Engineer: The target is the DUF6998 domain-containing protein from Candidatus Staskawiczbacteria bacterium RIFCSPHIGHO2_01_FULL_39_25.

Target sequence: MRSAAQVAVDYERLTGRKLGITGEVGEVLACDKLGLKLLADPISAGYDAIDKDNKRYQIKTRRVEHNRGRLSRFSKHEFDYAILVVLNAKYEIMELWQADFRKIKPLIDRQKRRNPSMVEFKRLAERIS

Starting minibinder: MKKKELRELAAEAFARKMFLFDQIVKWMKENGLSKEMIENFEQRVRVMRKKMEEALEEIEKLS

Analyst: Every structure and binding effect discussed here is predicted rather than measured.

Engineer: What does A13S do in the binder's first helix?

Analyst: A13 rests against target Y11 and L19. The design ranks worse, so the starting sequence remains the baseline. No reliable pose emerges, but a hydroxyl may be unwelcome beside those largely nonpolar side chains.

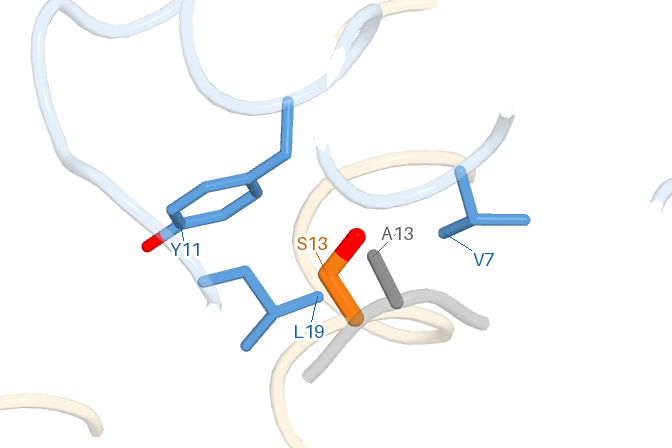
A13S near target V7, Y11 and L19, with the old side chain gray, the new one orange and target residues blue. Only one of the repeated predictions is pictured each time, with dashes for its possible hydrogen bonds; the text goes by what most predictions agree on, which may be fewer bonds.

Engineer: What about R16I+K51D?

Analyst: Binder R16 touches target V7, while K51, in the second helix, has no steady partner. Computed binding goes up, making this the baseline. I16 lies against target Y11 and L19, and D51 makes no lasting contact. Binder M1 loses target L14, and binder A10 and F14 lose target Y11. Isoleucine plausibly suits this hydrophobic patch better than arginine, though neither mutation is tested alone.

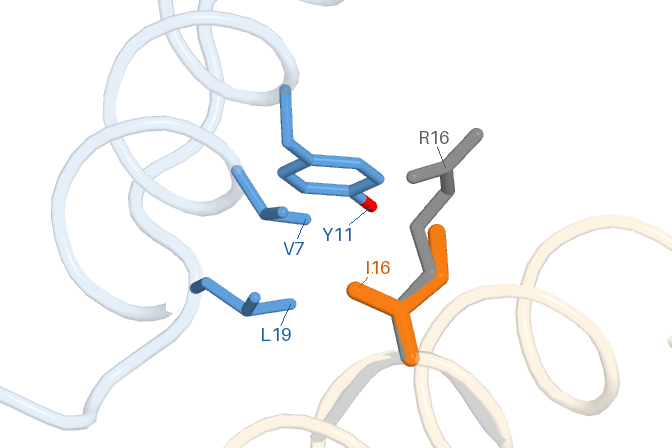
R16I with target V7, Y11 and L19, the old binder overlaid on the new pose.

Engineer: And F21Y, in the first helix?

Analyst: F21 leans on target E24. The design ranks about the same, and the baseline stays. Tyrosine keeps that contact and adds a hydrogen bond to E24, which may only repay the cost of taking both groups away from water.

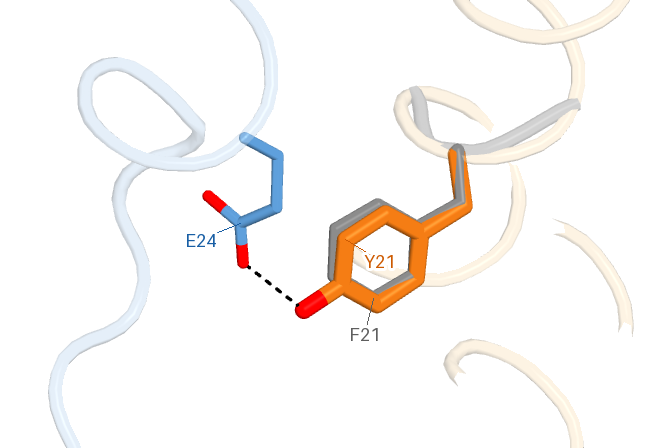
F21Y beside target E24.

Engineer: How does L9V+F21Y+K50R fare?

Analyst: In the first helix, L9 grazes target Y11 and R17, and F21 meets target E24. K50, in the second, has no regular contact. The set is predicted to stabilize the complex, and all three carry forward.

V9 sits against target R2 and D10, Y21 hydrogen-bonds to target E24, and R50 forms a salt bridge with target D41. Binder E12 also pairs with target R2, while binder E36 loses target K37 and binder N40 loses a backbone hydrogen bond. Since F21Y alone changes little, the other mutations probably matter, perhaps through the new charge pairs.

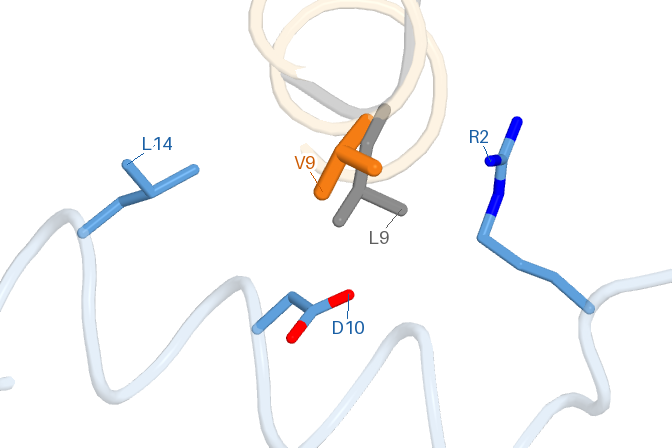
L9V with target R2, D10 and L14.

Engineer: What happens with Y21K?

Analyst: Binder Y21 touches and hydrogen-bonds to target E24. The lysine version is expected to be a weaker binder and is dropped. K21 makes a salt bridge to E24, but binder K17 loses its own. The lysines may compete for one carboxylate, so the ring is given up for little return.

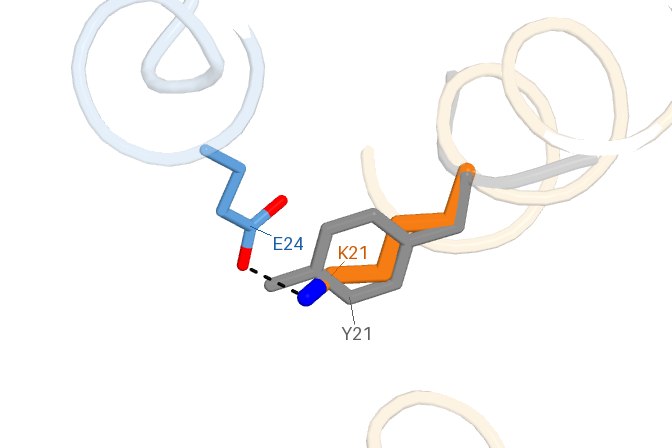
Y21K beside target E24.

Engineer: And E12I+Q43E, one in each helix?

Analyst: E12 pairs with target R2, and Q43 touches target A40. Computed binding goes down, so the baseline holds. I12 finds no steady partner, while E43 still touches A40. Losing the salt bridge is a likely cause, though the two mutations aren't separated.

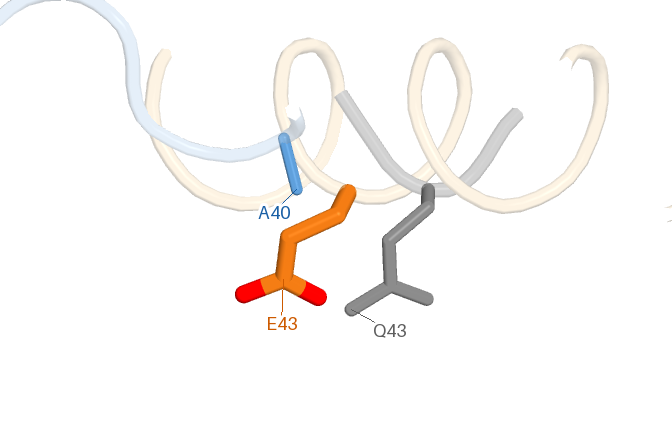
Q43E beside target A40.

Engineer: What does L6V do?

Analyst: L6, early in the first helix, only brushes target L14. The design ranks worse and is set aside. V6 has no persistent contact. So small a contact change explains little, but valine's lower helix propensity might contribute.

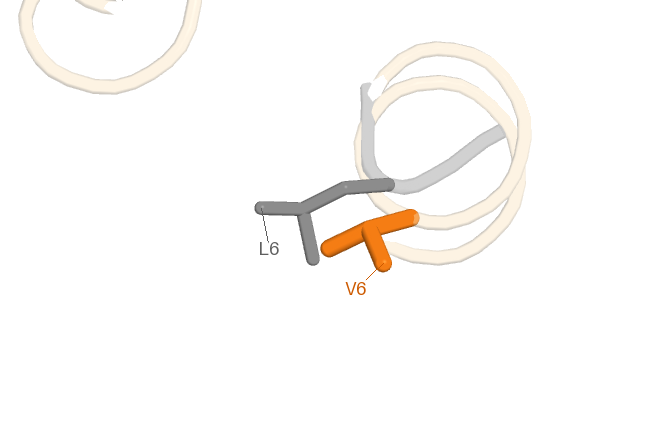
L6V, with no target residue close enough to draw.

Engineer: How about M1F+V9F+A13D?

Analyst: M1, at the binder's tip, skims target R13. V9 touches target R2 and D10, and A13 touches target Y11. This design is less likely to bind, by the model, and isn't kept. The pose shifts: F1 has no steady contact, F9 meets target R17, and D13 barely reaches target Y11 and L19. Binder E12 and K17 lose their salt bridges. A charge beside the hydrophobic patch or extra bulk at position 9 could be responsible.

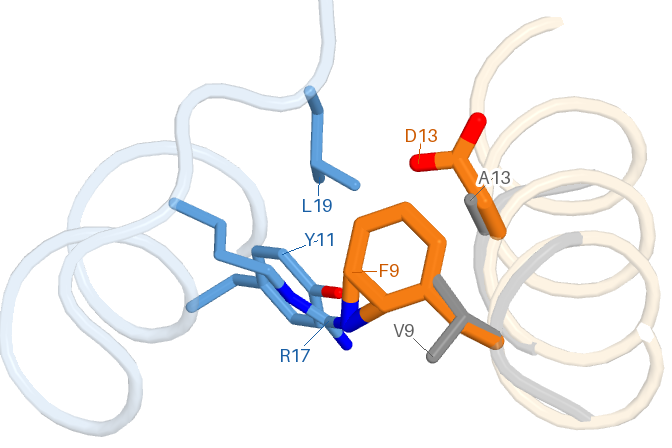
V9F+A13D with target Y11, R17 and L19.

Engineer: What about K2T+F41Q?

Analyst: K2, in the opening loop, has no regular partner. F41, in the second helix, nestles against target E24, V28 and L38. The design ranks far worse, leaving the baseline unchanged. The model can't place the binder with confidence. Replacing a well-packed ring with a polar amide seems the likelier cause, although K2T comes with it.

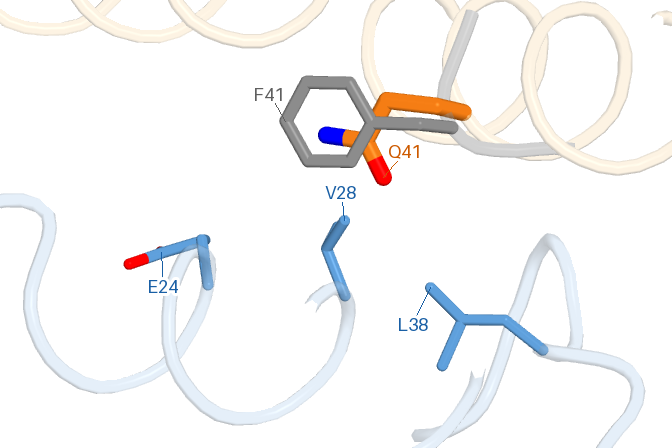
F41Q with target E24, V28 and L38.

Engineer: And F41V+V47W+M48Y, all in the second helix?

Analyst: F41 has those same partners, V47 touches target A40 and D41, and M48 grazes target R17. The combination is predicted to destabilize the complex greatly and is discarded. There is no dependable pose to inspect. Valine may underfill the space F41 occupies, or the two new rings may crowd the interface.

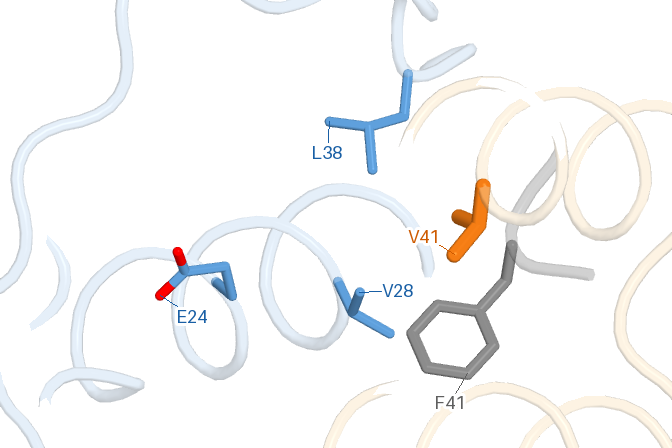
F41V with target E24, V28 and L38.

Engineer: What does M37L do?

Analyst: M37, early in the second helix, contacts target C31 and D32. This design is expected to be a stronger binder and becomes the baseline. L37 keeps only D32, and binder N40 now touches target L38. The contacts don't clearly explain the gain, though the less flexible leucine may cost less to hold in place.

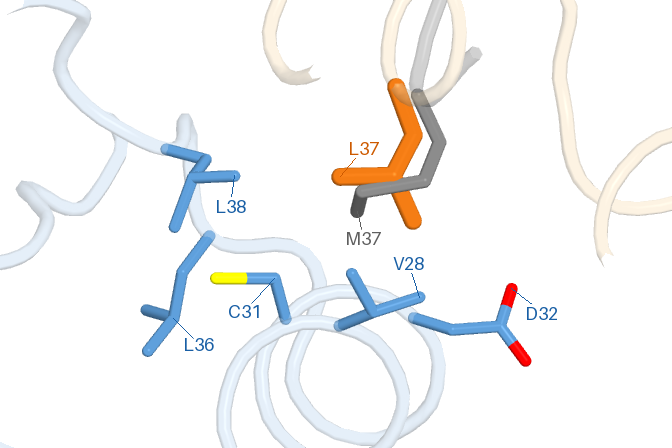
M37L among target V28, C31, D32, L36 and L38.

Engineer: How does L20E fare in the first helix?

Analyst: L20 lies against target I21. Computed binding goes down, so leucine stays. E20 still touches I21, and binder I24 picks up target V25. In this setting, the carboxylate may lose water beside a nonpolar residue without gaining a polar partner.

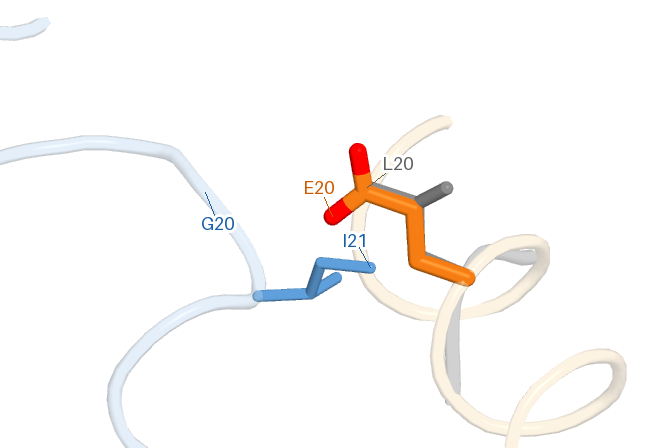
L20E beside target G20 and I21.

Engineer: And L20K+L33I+F41L?

Analyst: L20 touches target I21, L33 in the connecting loop touches target D32, and F41 meets target E24, V28 and L38. By the model, this design is far less likely to bind, and the baseline stands. No trustworthy pose results. Every design replacing F41 falls sharply, suggesting that even leucine can't stand in for the ring, but each carries other mutations too.

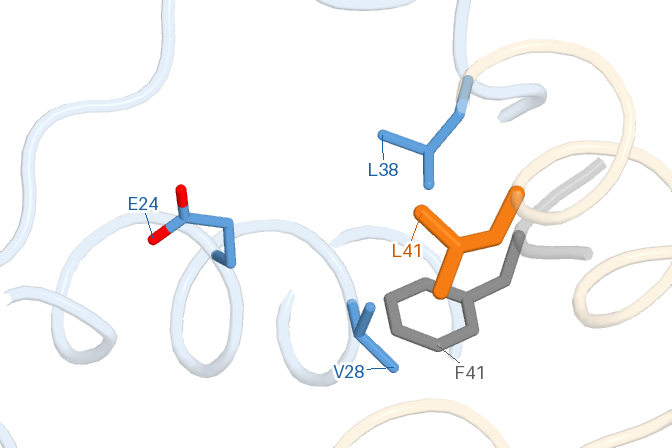
F41L with target E24, V28 and L38.

Engineer: What about I16V?

Analyst: Binder I16 contacts target V7 and L19. Computed binding is essentially unchanged, and isoleucine is retained. The shorter valine has no steady contact, so that packing may contribute little here.

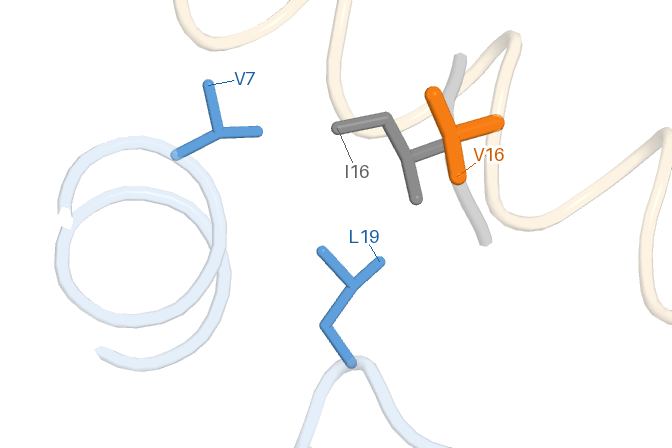
I16V with target V7 and L19.

Engineer: What happens with A13G+L20E+Q43E?

Analyst: The old residues touch target Y11, I21 and A40, respectively. The design ranks better and becomes the baseline. G13 lightly brushes target V7, Y11 and L19, and E43 stays on target A40. E20 touches target G20 and I21 and now hydrogen-bonds to the G20 backbone. Binder E8 gains a salt bridge with target R2, and binder K17 bonds to the backbone of target K18.

L20E ranks worse alone, as does Q43E alongside E12I, so context matters. Perhaps glycine lets the helix settle where E20 finds a polar partner, but no design isolates that.

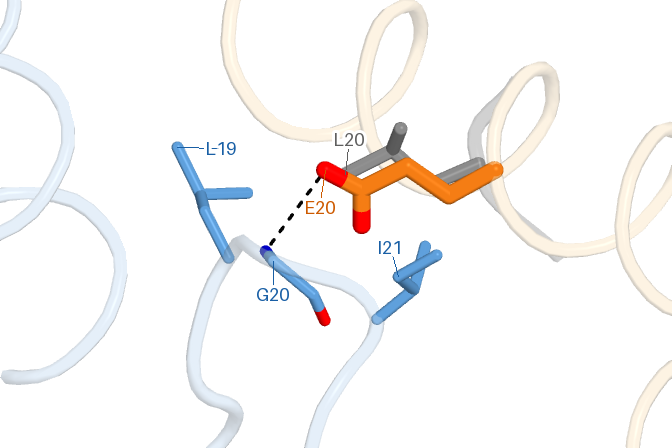
L20E with target L19, G20 and I21.

Engineer: And M48L, in the second helix?

Analyst: M48 rests on target R17. The mutation is predicted to stabilize the complex and is kept. L48 holds the same contact, binder F14 gains target T15, and binder L37 gains target L38, while binder M52 loses target Y11. Subtle repacking may account for the improvement.

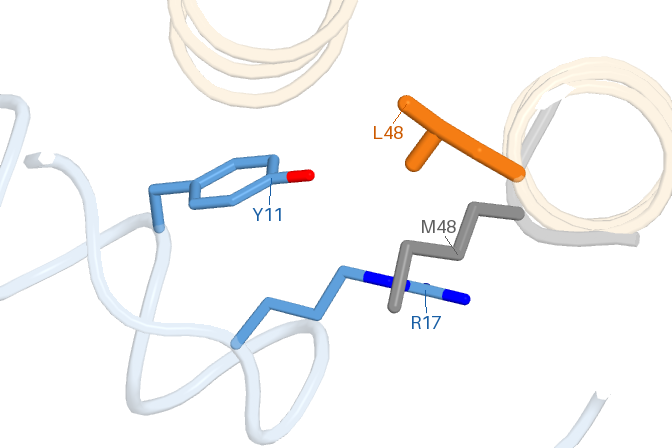
M48L with target Y11 and R17.

Engineer: Which design ranks best overall?

Analyst: That one, carrying L9V+A13G+R16I+L20E+F21Y+M37L+Q43E+M48L+K50R+K51D. It ranks far better than the start, and its interface is predicted with confidence.

Final sequence: MKKKELREVAAEGFAIKMFEYDQIVKWMKENGLSKELIENFEERVRVLRRDMEEALEEIEKLS

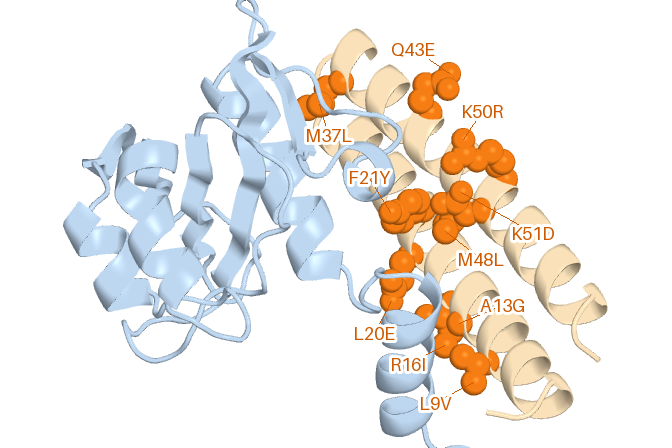
The final complex, with the target pale blue, the binder pale orange and side chains that differ from the start as orange spheres.

Engineer: What does this target want from a binder?

Analyst: The predictions favor a hydrophobic center, with binder F41 against target E24, V28 and L38, and binder I24, W27 and M28 along the target helix spanning I21 to L29. They prefer leucine to methionine at binder positions 37 and 48.

Around that center, the favored design matches charges. Binder E8 and E12 pair with target R2, and binder K17, R44, R50 and D51 pair with target E24, E27, D41 and R17, respectively. Binder K17, E20 and R44 also hydrogen-bond to the target's backbone. Many of these positions are never varied, so their roles rest on the modelled structure.

On the binder's first helix, the predictions favor alanine or glycine at 13, isoleucine or valine at 16, and an aromatic ring at 21. Glutamate at 20 is favored only in combination, here with G13 and E43. They argue against serine at 13, lysine at 21 and valine at 6. From combined mutations only, they also discourage aspartate at 13, removing E12 and, most strongly, replacing F41.